User: The target is the peptidyl-prolyl cis-trans isomerase Pin4: MAPKNNAKGGDKKGKGKDASEGDKGKGGGKGLKPATSINVRHILCEKFSKKEEALEKLRNGAKFDDVAREYSEDKARQGGSLGWKVRGSLNADFEKAAYELEPSTTANPKYVEVKTGFGYHIIMVEGRK
The starting binder is a nanobody: EVQLVESGGGLVQPGGSLRLSCAASGFTFSDYAMSWVRQAPGKGLEWIGTITKSGYTVYNPSLKSLVTISRDNSKNTLYLQMNSLRAEDTATYYCAASESVMGSLHTLGDAYWGQGTTVTVSS

Folding the sequences together gives this model.
């Protein structure tokens, strides 16, 4: 019998729902609606220098997913896509930064940098709901 | 067909050490990030750590000094070394395999999971 996230102790999402979303000042940009899920991509590089190369490509107009395919050490073949993720399902520092991003496209990305224990991330969001 | 089989659990005295193994089959082991997760009786899942496909490890900060994760790609096996065990470390220990290193316990919901091995720390 495989362990399932449906064990009562494994329902982590339920605990985060008690947080009131009435405080819009926590870090939301102007115009961002509250969200409980994001459609997110990232570029992960273990080395700082590799992340700087990826960032330079983005500054020069390369598409985010193309840069991820070339540079990312996570989900590279999917253009860095993690898909739709519910609040509470991602690394905390990564998630905090991602929820502050306005949605954008891979051709005209809005992105932010975050460092986690896995290395250096460049993060964009394609959707919020 | 993917299989992850944990072993090495059992009864251990406080202060003792234990090494758990997770034997993997049915997928290209070296292409996956591997994680250890535990669940104490009556508690939720607790992420212990993740080892990337390149061998880099990231640990739950509260457990970092107690555990070491390693992998042997030639044997398709993941390991968890635990030291200085205490009663609070009593739990079922699971391994999981995932294509992404990102996320909390919920992102491991898309992972392949083993059946678990039980560790009991008791005098």
């Amino acid at each position: 019998m495989a362990p399932k996230n449906n064990a009562k102790g494994g329902d982590k999402k339920g605990k985060g729902k008690d947080a009131s979303e009435g405080d819009k000042g926590k870090g939301g940009g102007k115009g961002l609606k509250p969200a409980t899920s994001i459609n997110v991509r990232h570029i992960l590089c273990e080395k700082f220098s590799k992340k700087e190369e990826a960032l330079e490509k983005l500054r020069n107009g390369a598409k985010f997913d193309d840069v991820a395919r070339e540079y990312s050490e996570d989900k590279a073949r999917q253009g860095g896509s993690l898909g739709w993720k519910v609040r509470g399902s991602l690394n905390a520092d990564f998630e905090k930064a991602a929820y502050e991003l306005e949605p954008s496209t891979t051709a005209n990305p809005k992105y932010v940098e975050v460092k986690t224990g896995f290395g250096y991330h460049i993060i964009m969001v394609e959707g919020r709901k | 067909e993917v299989q992850l089989v944990e072993s090495g659990g059992g009864l251990v005295q406080p202060g003792g050490s234990l090494r758990l193994s997770c034997a993997a089959s049915g997928f290209t082991f070296s292409d996956y990030a591997m994680s250890w997760v535990r669940q104490a009786p009556g508690k939720g899942l607790e992420w212990i750590g993740t080892i990337t496909k390149s061998g880099y490890t990231v640990y739950n900060p509260s457990l970092k000094s107690l555990v070491t994760i390693s992998r042997d790609n030639s044997k398709n096996t993941l390991y968890l070394q635990m030291n200085s065990l205490r009663a609070e470390d009593t739990a079922t220990y699971y391994c999981a395999a995932s294509e992404s290193v990102m996320g909390s316990l919920h992102t491991l919901g898309d992972a392949y999971w083993g059946q678990g091995t039980t560790v009991t720390v008791s005098s």
Where do they meet?

Advisor: Every structure and outcome here is computed, and nothing is measured. Numbering runs sequentially along each chain, without an antibody scheme.

The binder's CDR2 gathers Thr50, Tyr56 and Val58 around target Phe118. In CDR3, Met102 sits in a pocket formed by target His42, Leu82, Asn91, Phe94 and His121. Polar contacts flank it: binder Ser100 and Val101 hydrogen-bond to target Asp74, binder Ser104 pairs its backbone with that of target Ser89, and binder Asp110 forms a salt bridge with target Lys85.

User: Is it correct to say that the binder substitution Val101Thr outperforms the start?

Advisor: No, it is predicted to underperform. Val101 rests against target Asp74 and Phe118, while the threonine candidate cannot be placed reliably. Threonine has a similar shape, so its hydroxyl may be a poor match for the aromatic ring.

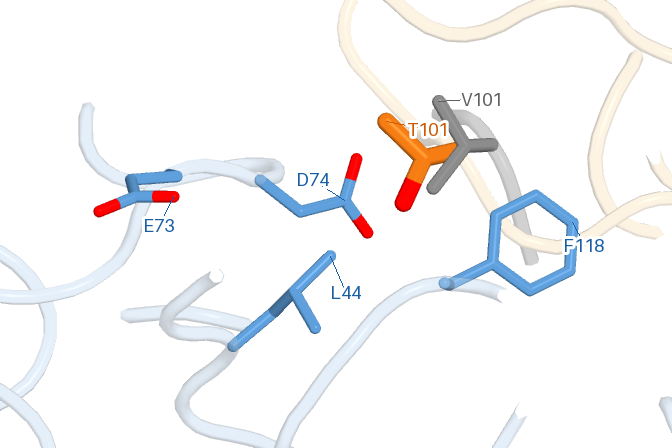
Val101Thr, with the old side chain in gray, the new one in orange, and target Leu44, Glu73, Asp74 and Phe118 in blue. These views use one predicted model apiece and draw its polar contacts as dashes; the description keeps to bonds found in a majority of the models.

User: Suppose someone swaps in Tyr56Arg. Is that an upgrade?

Advisor: Yes, a predicted upgrade, and it becomes the best design so far. Like tyrosine, arginine lies against target Glu46 and Phe118 and hydrogen-bonds to the Gly117 backbone. Its positive charge adds a salt bridge with Glu46, which plausibly explains the gain.

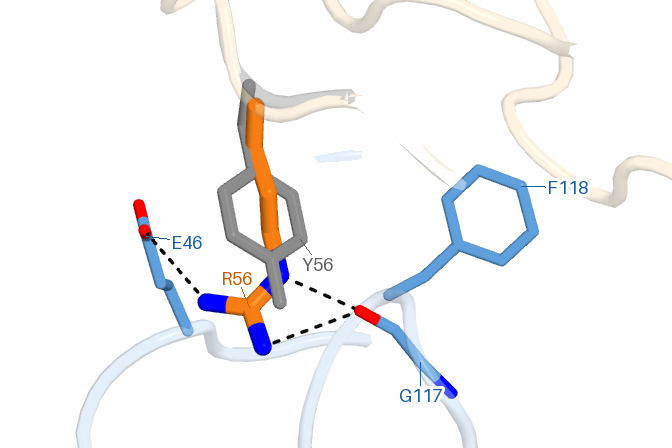
Tyr56Arg beside target Glu46, Gly117 and Phe118.

User: Would adding Met102Pro make binding weaker or stronger?

Advisor: Weaker, by prediction. Methionine reaches into the target's Phe94 pocket, and with proline no dependable binding arrangement emerges. Proline's short ring probably leaves the pocket underfilled and constrains the loop.

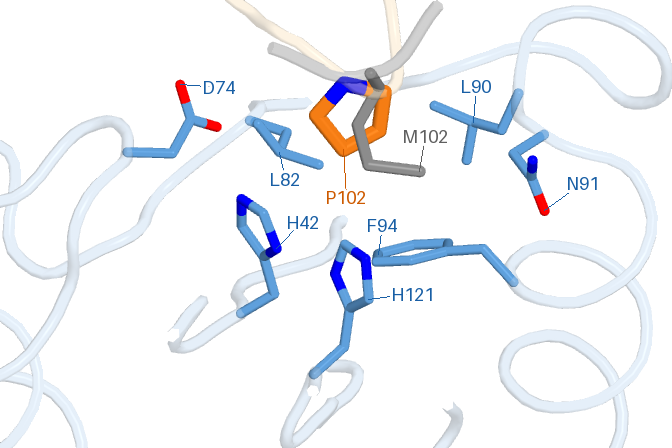
Met102Pro among target His42, Leu82, Asn91, Phe94 and His121.

User: Is Val58Trp a neutral change?

Advisor: No, it is predicted to be very detrimental. Valine fits against target Gly117 and Phe118, whereas the tryptophan candidate's placement is uncertain. The large indole may have no room so near the target's backbone.

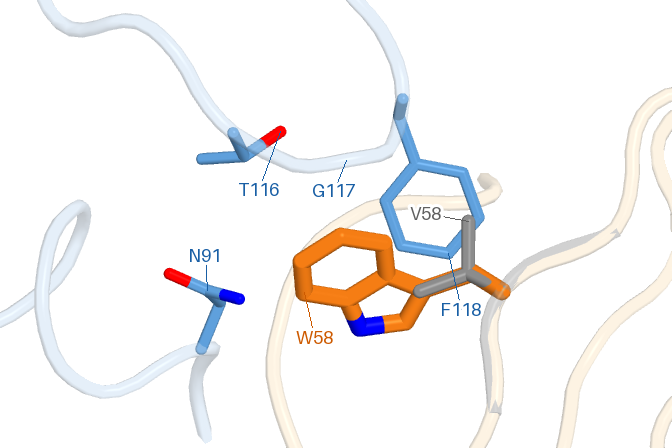
Val58Trp laid onto the earlier design's pose, near target Asn91, Thr116, Gly117 and Phe118.

User: Does Val58Thr outperform the best design so far?

Advisor: No, it is expected to underperform. Valine's contact with target Gly117 and Phe118 gives way to an unsettled complex. Since threonine is about the same size, nonpolar character seems to matter here.

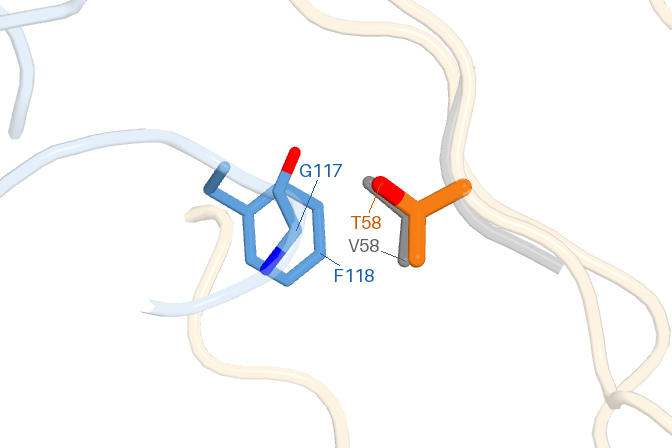
Val58Thr next to target Gly117 and Phe118.

User: Would Val58Gly be an upgrade?

Advisor: No, a predicted downgrade. Glycine removes the side chain that meets target Gly117 and Phe118, and the candidate docks unconvincingly. Lost packing and a looser backbone could both contribute.

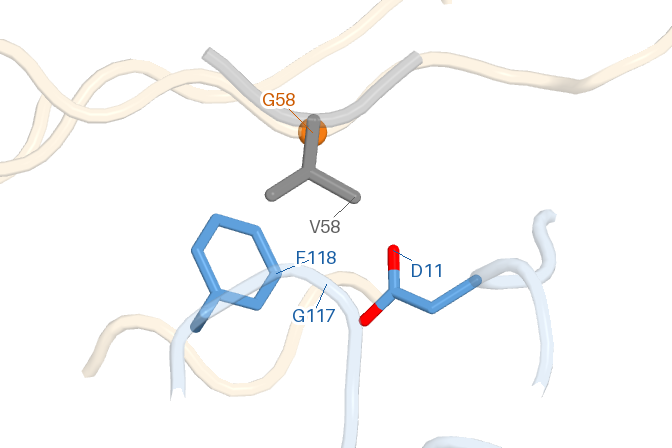
Val58Gly with target Asp11, Gly117 and Phe118.

User: Would Gly103Met bind more weakly or more strongly?

Advisor: Much more strongly, the predictions say, and it is carried forward with Arg56. Glycine has no consistent target contact, but methionine lies against target Lys85, whose hydrocarbon stretch can suit a nonpolar partner.

Other contacts adjust too. Binder Arg56 gains a hydrogen bond to the backbone of target Phe118, binder Met102 gains Phe118 and loses target His42, and binder Thr52 loses its contact with Phe118. The benefit may come from both the new packing and this rearrangement.

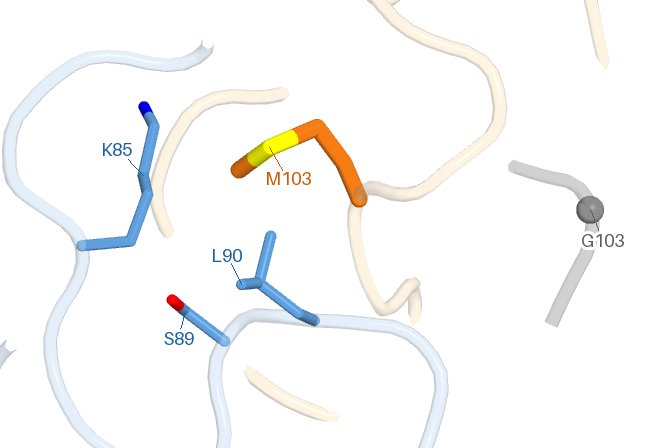
Gly103Met, with the old binder laid onto the new pose, near target Lys85, Ser89 and Leu90.

User: Is Met102Leu neutral as far as binding goes?

Advisor: No, it is computed to be detrimental. In this design, methionine touches target Asn91, Phe94, Phe118 and His121. Leucine keeps Phe94, His121 and a backbone hydrogen bond with Asn91, and adds His42, but stops packing against Asn91 and Phe118. The binder shifts, its Arg56 gaining a hydrogen bond to target Gly117. Leucine's shorter, forked side chain may follow the pocket less well.

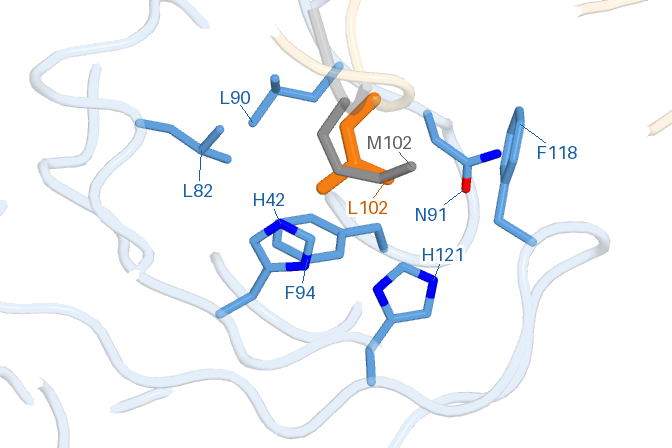
Met102Leu among target His42, Asn91, Phe94, Phe118 and His121.

User: Is it correct that Met102Ile outperforms the best design so far?

Advisor: No, its predicted performance is on par, so methionine stays. Isoleucine keeps target Asn91, Phe94 and His121 and trades Phe118 for His42 and Leu82. As the binder repositions, its Met103 gains packing with target Leu90 and its Asp110 with target Lys85. The gains and losses apparently balance.

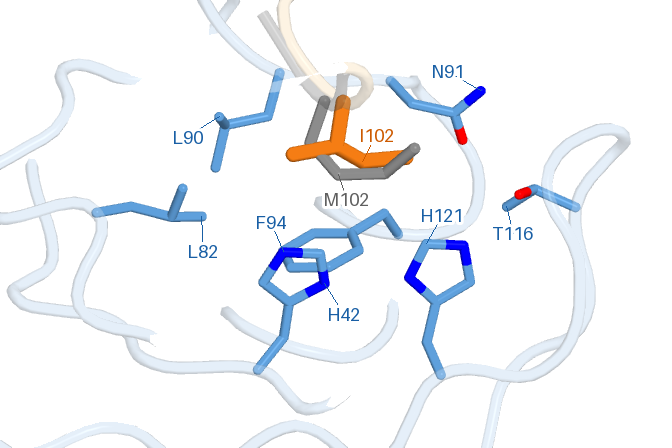
Met102Ile among target His42, Leu82, Asn91, Phe94 and His121.

User: Suppose Thr107Asp goes in. Is that an upgrade?

Advisor: Yes, a modelled upgrade, and it joins Arg56 and Met103. Threonine touches target Gly88 and Ser89, yet aspartate has no lasting target contact, so its own contacts don't explain the result.

The effect may be indirect. Binder Gln39 gains a hydrogen bond to the backbone of target Lys4, binder Ser54 gains one to target Glu46, and binder Thr52 returns to target Phe118. Meanwhile, binder Arg56 loses its hydrogen bond to Phe118, and binder Met102 lets go of target Asn91.

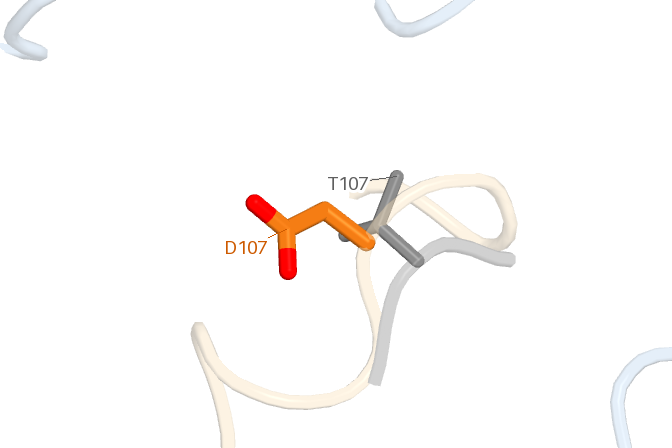
Thr107Asp, with the old binder laid onto the new pose and no target residue close enough to draw.

User: Would Met102Phe weaken or strengthen binding?

Advisor: It is predicted to weaken it greatly. Methionine now contacts target His42, Leu82, Leu90 and Phe94. Phenylalanine loses Leu82 and adds Asn91 and His121, while binder Val101 gains packing with target Asp74. These contacts don't account for so large a drop, though a rigid ring may fit less comfortably than a flexible chain.

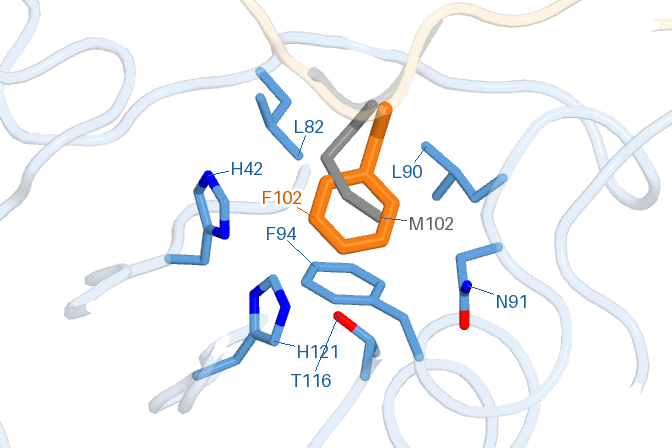
Met102Phe among target His42, Leu82, Leu90, Asn91, Phe94 and His121.

User: Is Met102Tyr a neutral substitution?

Advisor: No, it is expected to be highly detrimental. Tyrosine gives up methionine's pocket contacts and only grazes target Lys75 and Phe118, perhaps because a bulky ring with a hydroxyl is hard to bury there. Binder Leu105 also loses its backbone hydrogen bond to target Asn5. Gains elsewhere, including a salt bridge from binder Asp107 to target Lys85, don't compensate.

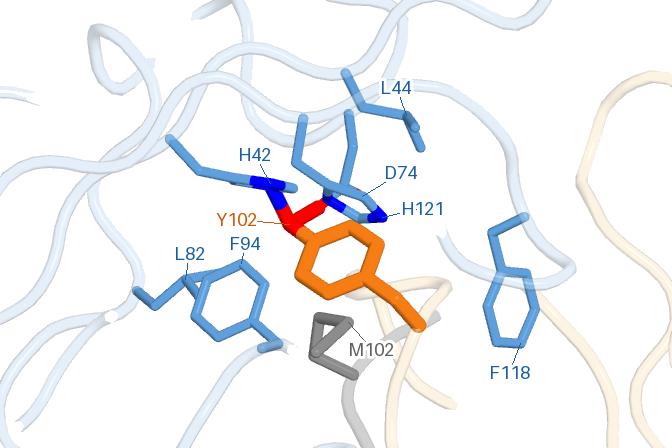
Met102Tyr with target His42, Asp74, Leu82, Phe94 and Phe118.

User: Does Thr52Tyr outperform the best design so far?

Advisor: No, it underperforms by a wide predicted margin. Threonine sits against target Phe118, and with tyrosine the complex has no trustworthy arrangement. Several binder residues already surround that ring, so a large side chain probably crowds them.

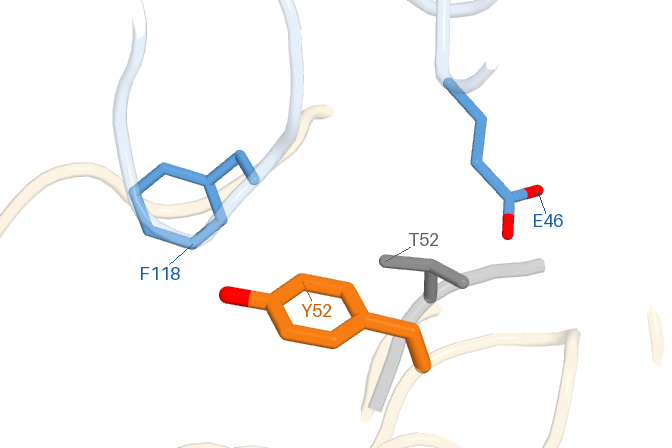
Thr52Tyr near target Glu46 and Phe118.

User: Suppose someone swaps in Met102Ile with Asp107 present. Is that an upgrade?

Advisor: No, a large predicted downgrade. Isoleucine keeps target His42, Leu82 and Phe94 and exchanges Leu90 for Asn91 and His121, while binder Ser104 gains contacts with target Ser89 and Leu90. However, binder Ser54 loses its hydrogen bond to target Glu46, and binder Leu45 and Leu105 lose contacts with target Asn5. Those distant losses may explain why a substitution that is neutral alongside Thr107 is costly alongside Asp107.

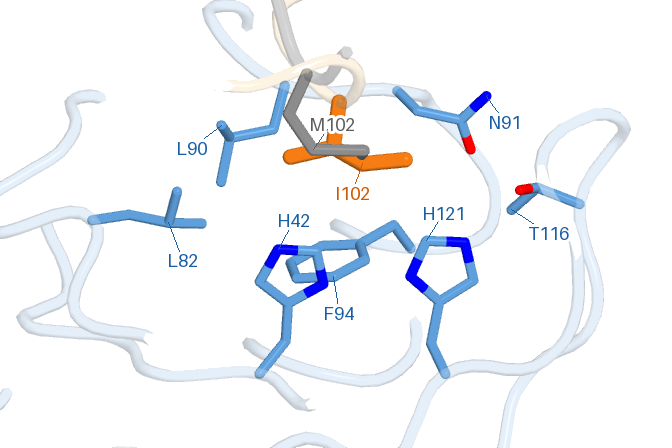
Met102Ile with target His42, Leu82, Leu90, Asn91, Phe94 and His121.

User: Would the Val101Arg candidate be a weaker binder or a stronger one?

Advisor: Far weaker, as modelled. Valine touches target Phe118 and hydrogen-bonds through its backbone to target Asp74, while the arginine candidate finds no clear seat. Despite the nearby acid, a long, charged side chain probably doesn't fit this spot.

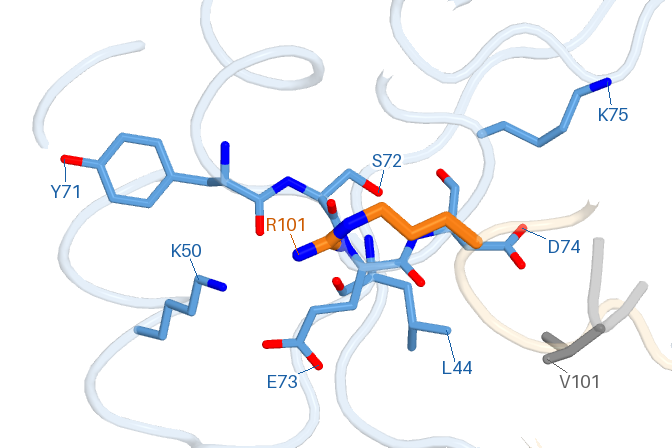
Val101Arg laid onto the earlier design's pose, near target Leu44, Glu73, Asp74 and Lys75.

User: Is Asp110Ile neutral for binding?

Advisor: No, it is predicted to be strongly detrimental. The salt bridge with target Lys85 disappears, and isoleucine finds no steady partner. The binder moves, adding packing through its Met102 and Met103 but losing contacts with target Asn5, Glu46 and Ser89. The charge pair likely helps hold the binder's orientation.

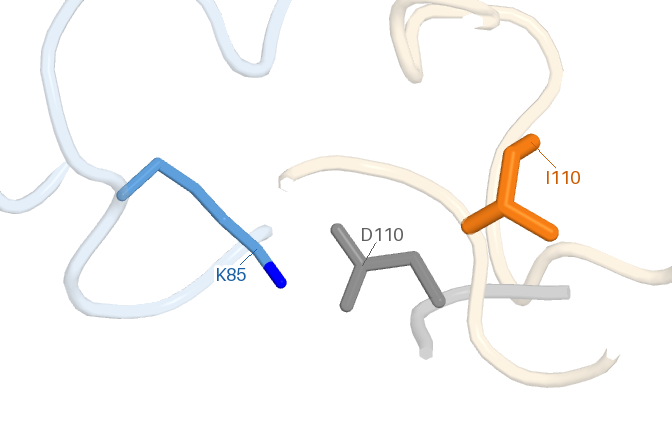
Asp110Ile beside target Lys85.

User: Is it correct to say that Val58Leu outperforms the best design so far?

Advisor: No, it is computed to fall far short. Leucine still meets target Gly117 and Phe118, but the binder is displaced. Its Gln39 loses the hydrogen bond to target Lys4, its Arg56 comes off target Phe118, and its Met102 comes off target His42. One extra carbon seems enough to push the interface out of alignment.

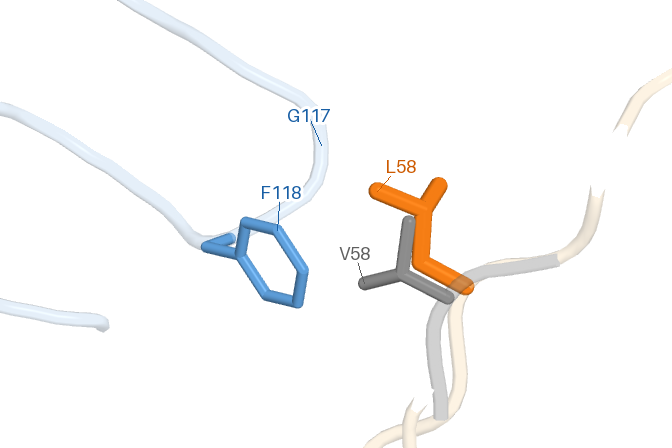
Val58Leu against target Gly117 and Phe118.

User: Which design is best overall?

Advisor: The one carrying Tyr56Arg, Gly103Met and Thr107Asp: EVQLVESGGGLVQPGGSLRLSCAASGFTFSDYAMSWVRQAPGKGLEWIGTITKSGRTVYNPSLKSLVTISRDNSKNTLYLQMNSLRAEDTATYYCAASESVMMSLHDLGDAYWGQGTTVTVSS

It is predicted to bind far better than the start, with a confidently modelled interface.

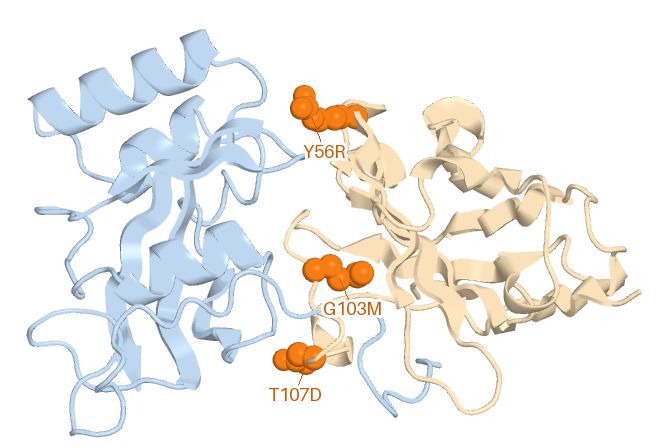
The whole final complex, with the target in pale blue, the binder in pale orange and the side chains that differ from the start as orange spheres.

User: What does this target want from a binder?

Advisor: The predictions favor a close fit around target Phe118, with valines at binder positions 58 and 101 and threonine over tyrosine at 52. At 56 they favor arginine, which lies against target Glu46 and Phe118, although its salt bridge is absent from the final model.

In CDR3, they favor flexible methionine at 102 for the pocket of target His42, Leu82, Leu90 and Phe94, and aspartate at 110 to pair with target Lys85. Binder Met103 and Asp107 are also preferred, perhaps for shaping the loop, since neither steadily touches the target in the final model. Binder framework residues, including Gln39 and Leu45, add contacts with the target's N-terminal stretch.

The predictions argue against aromatic rings, proline or branched side chains at binder position 102, where isoleucine at best breaks even. They also disfavor polar or charged replacements at 101, larger, smaller or more polar ones at 58, and a nonpolar side chain in place of the acid at 110.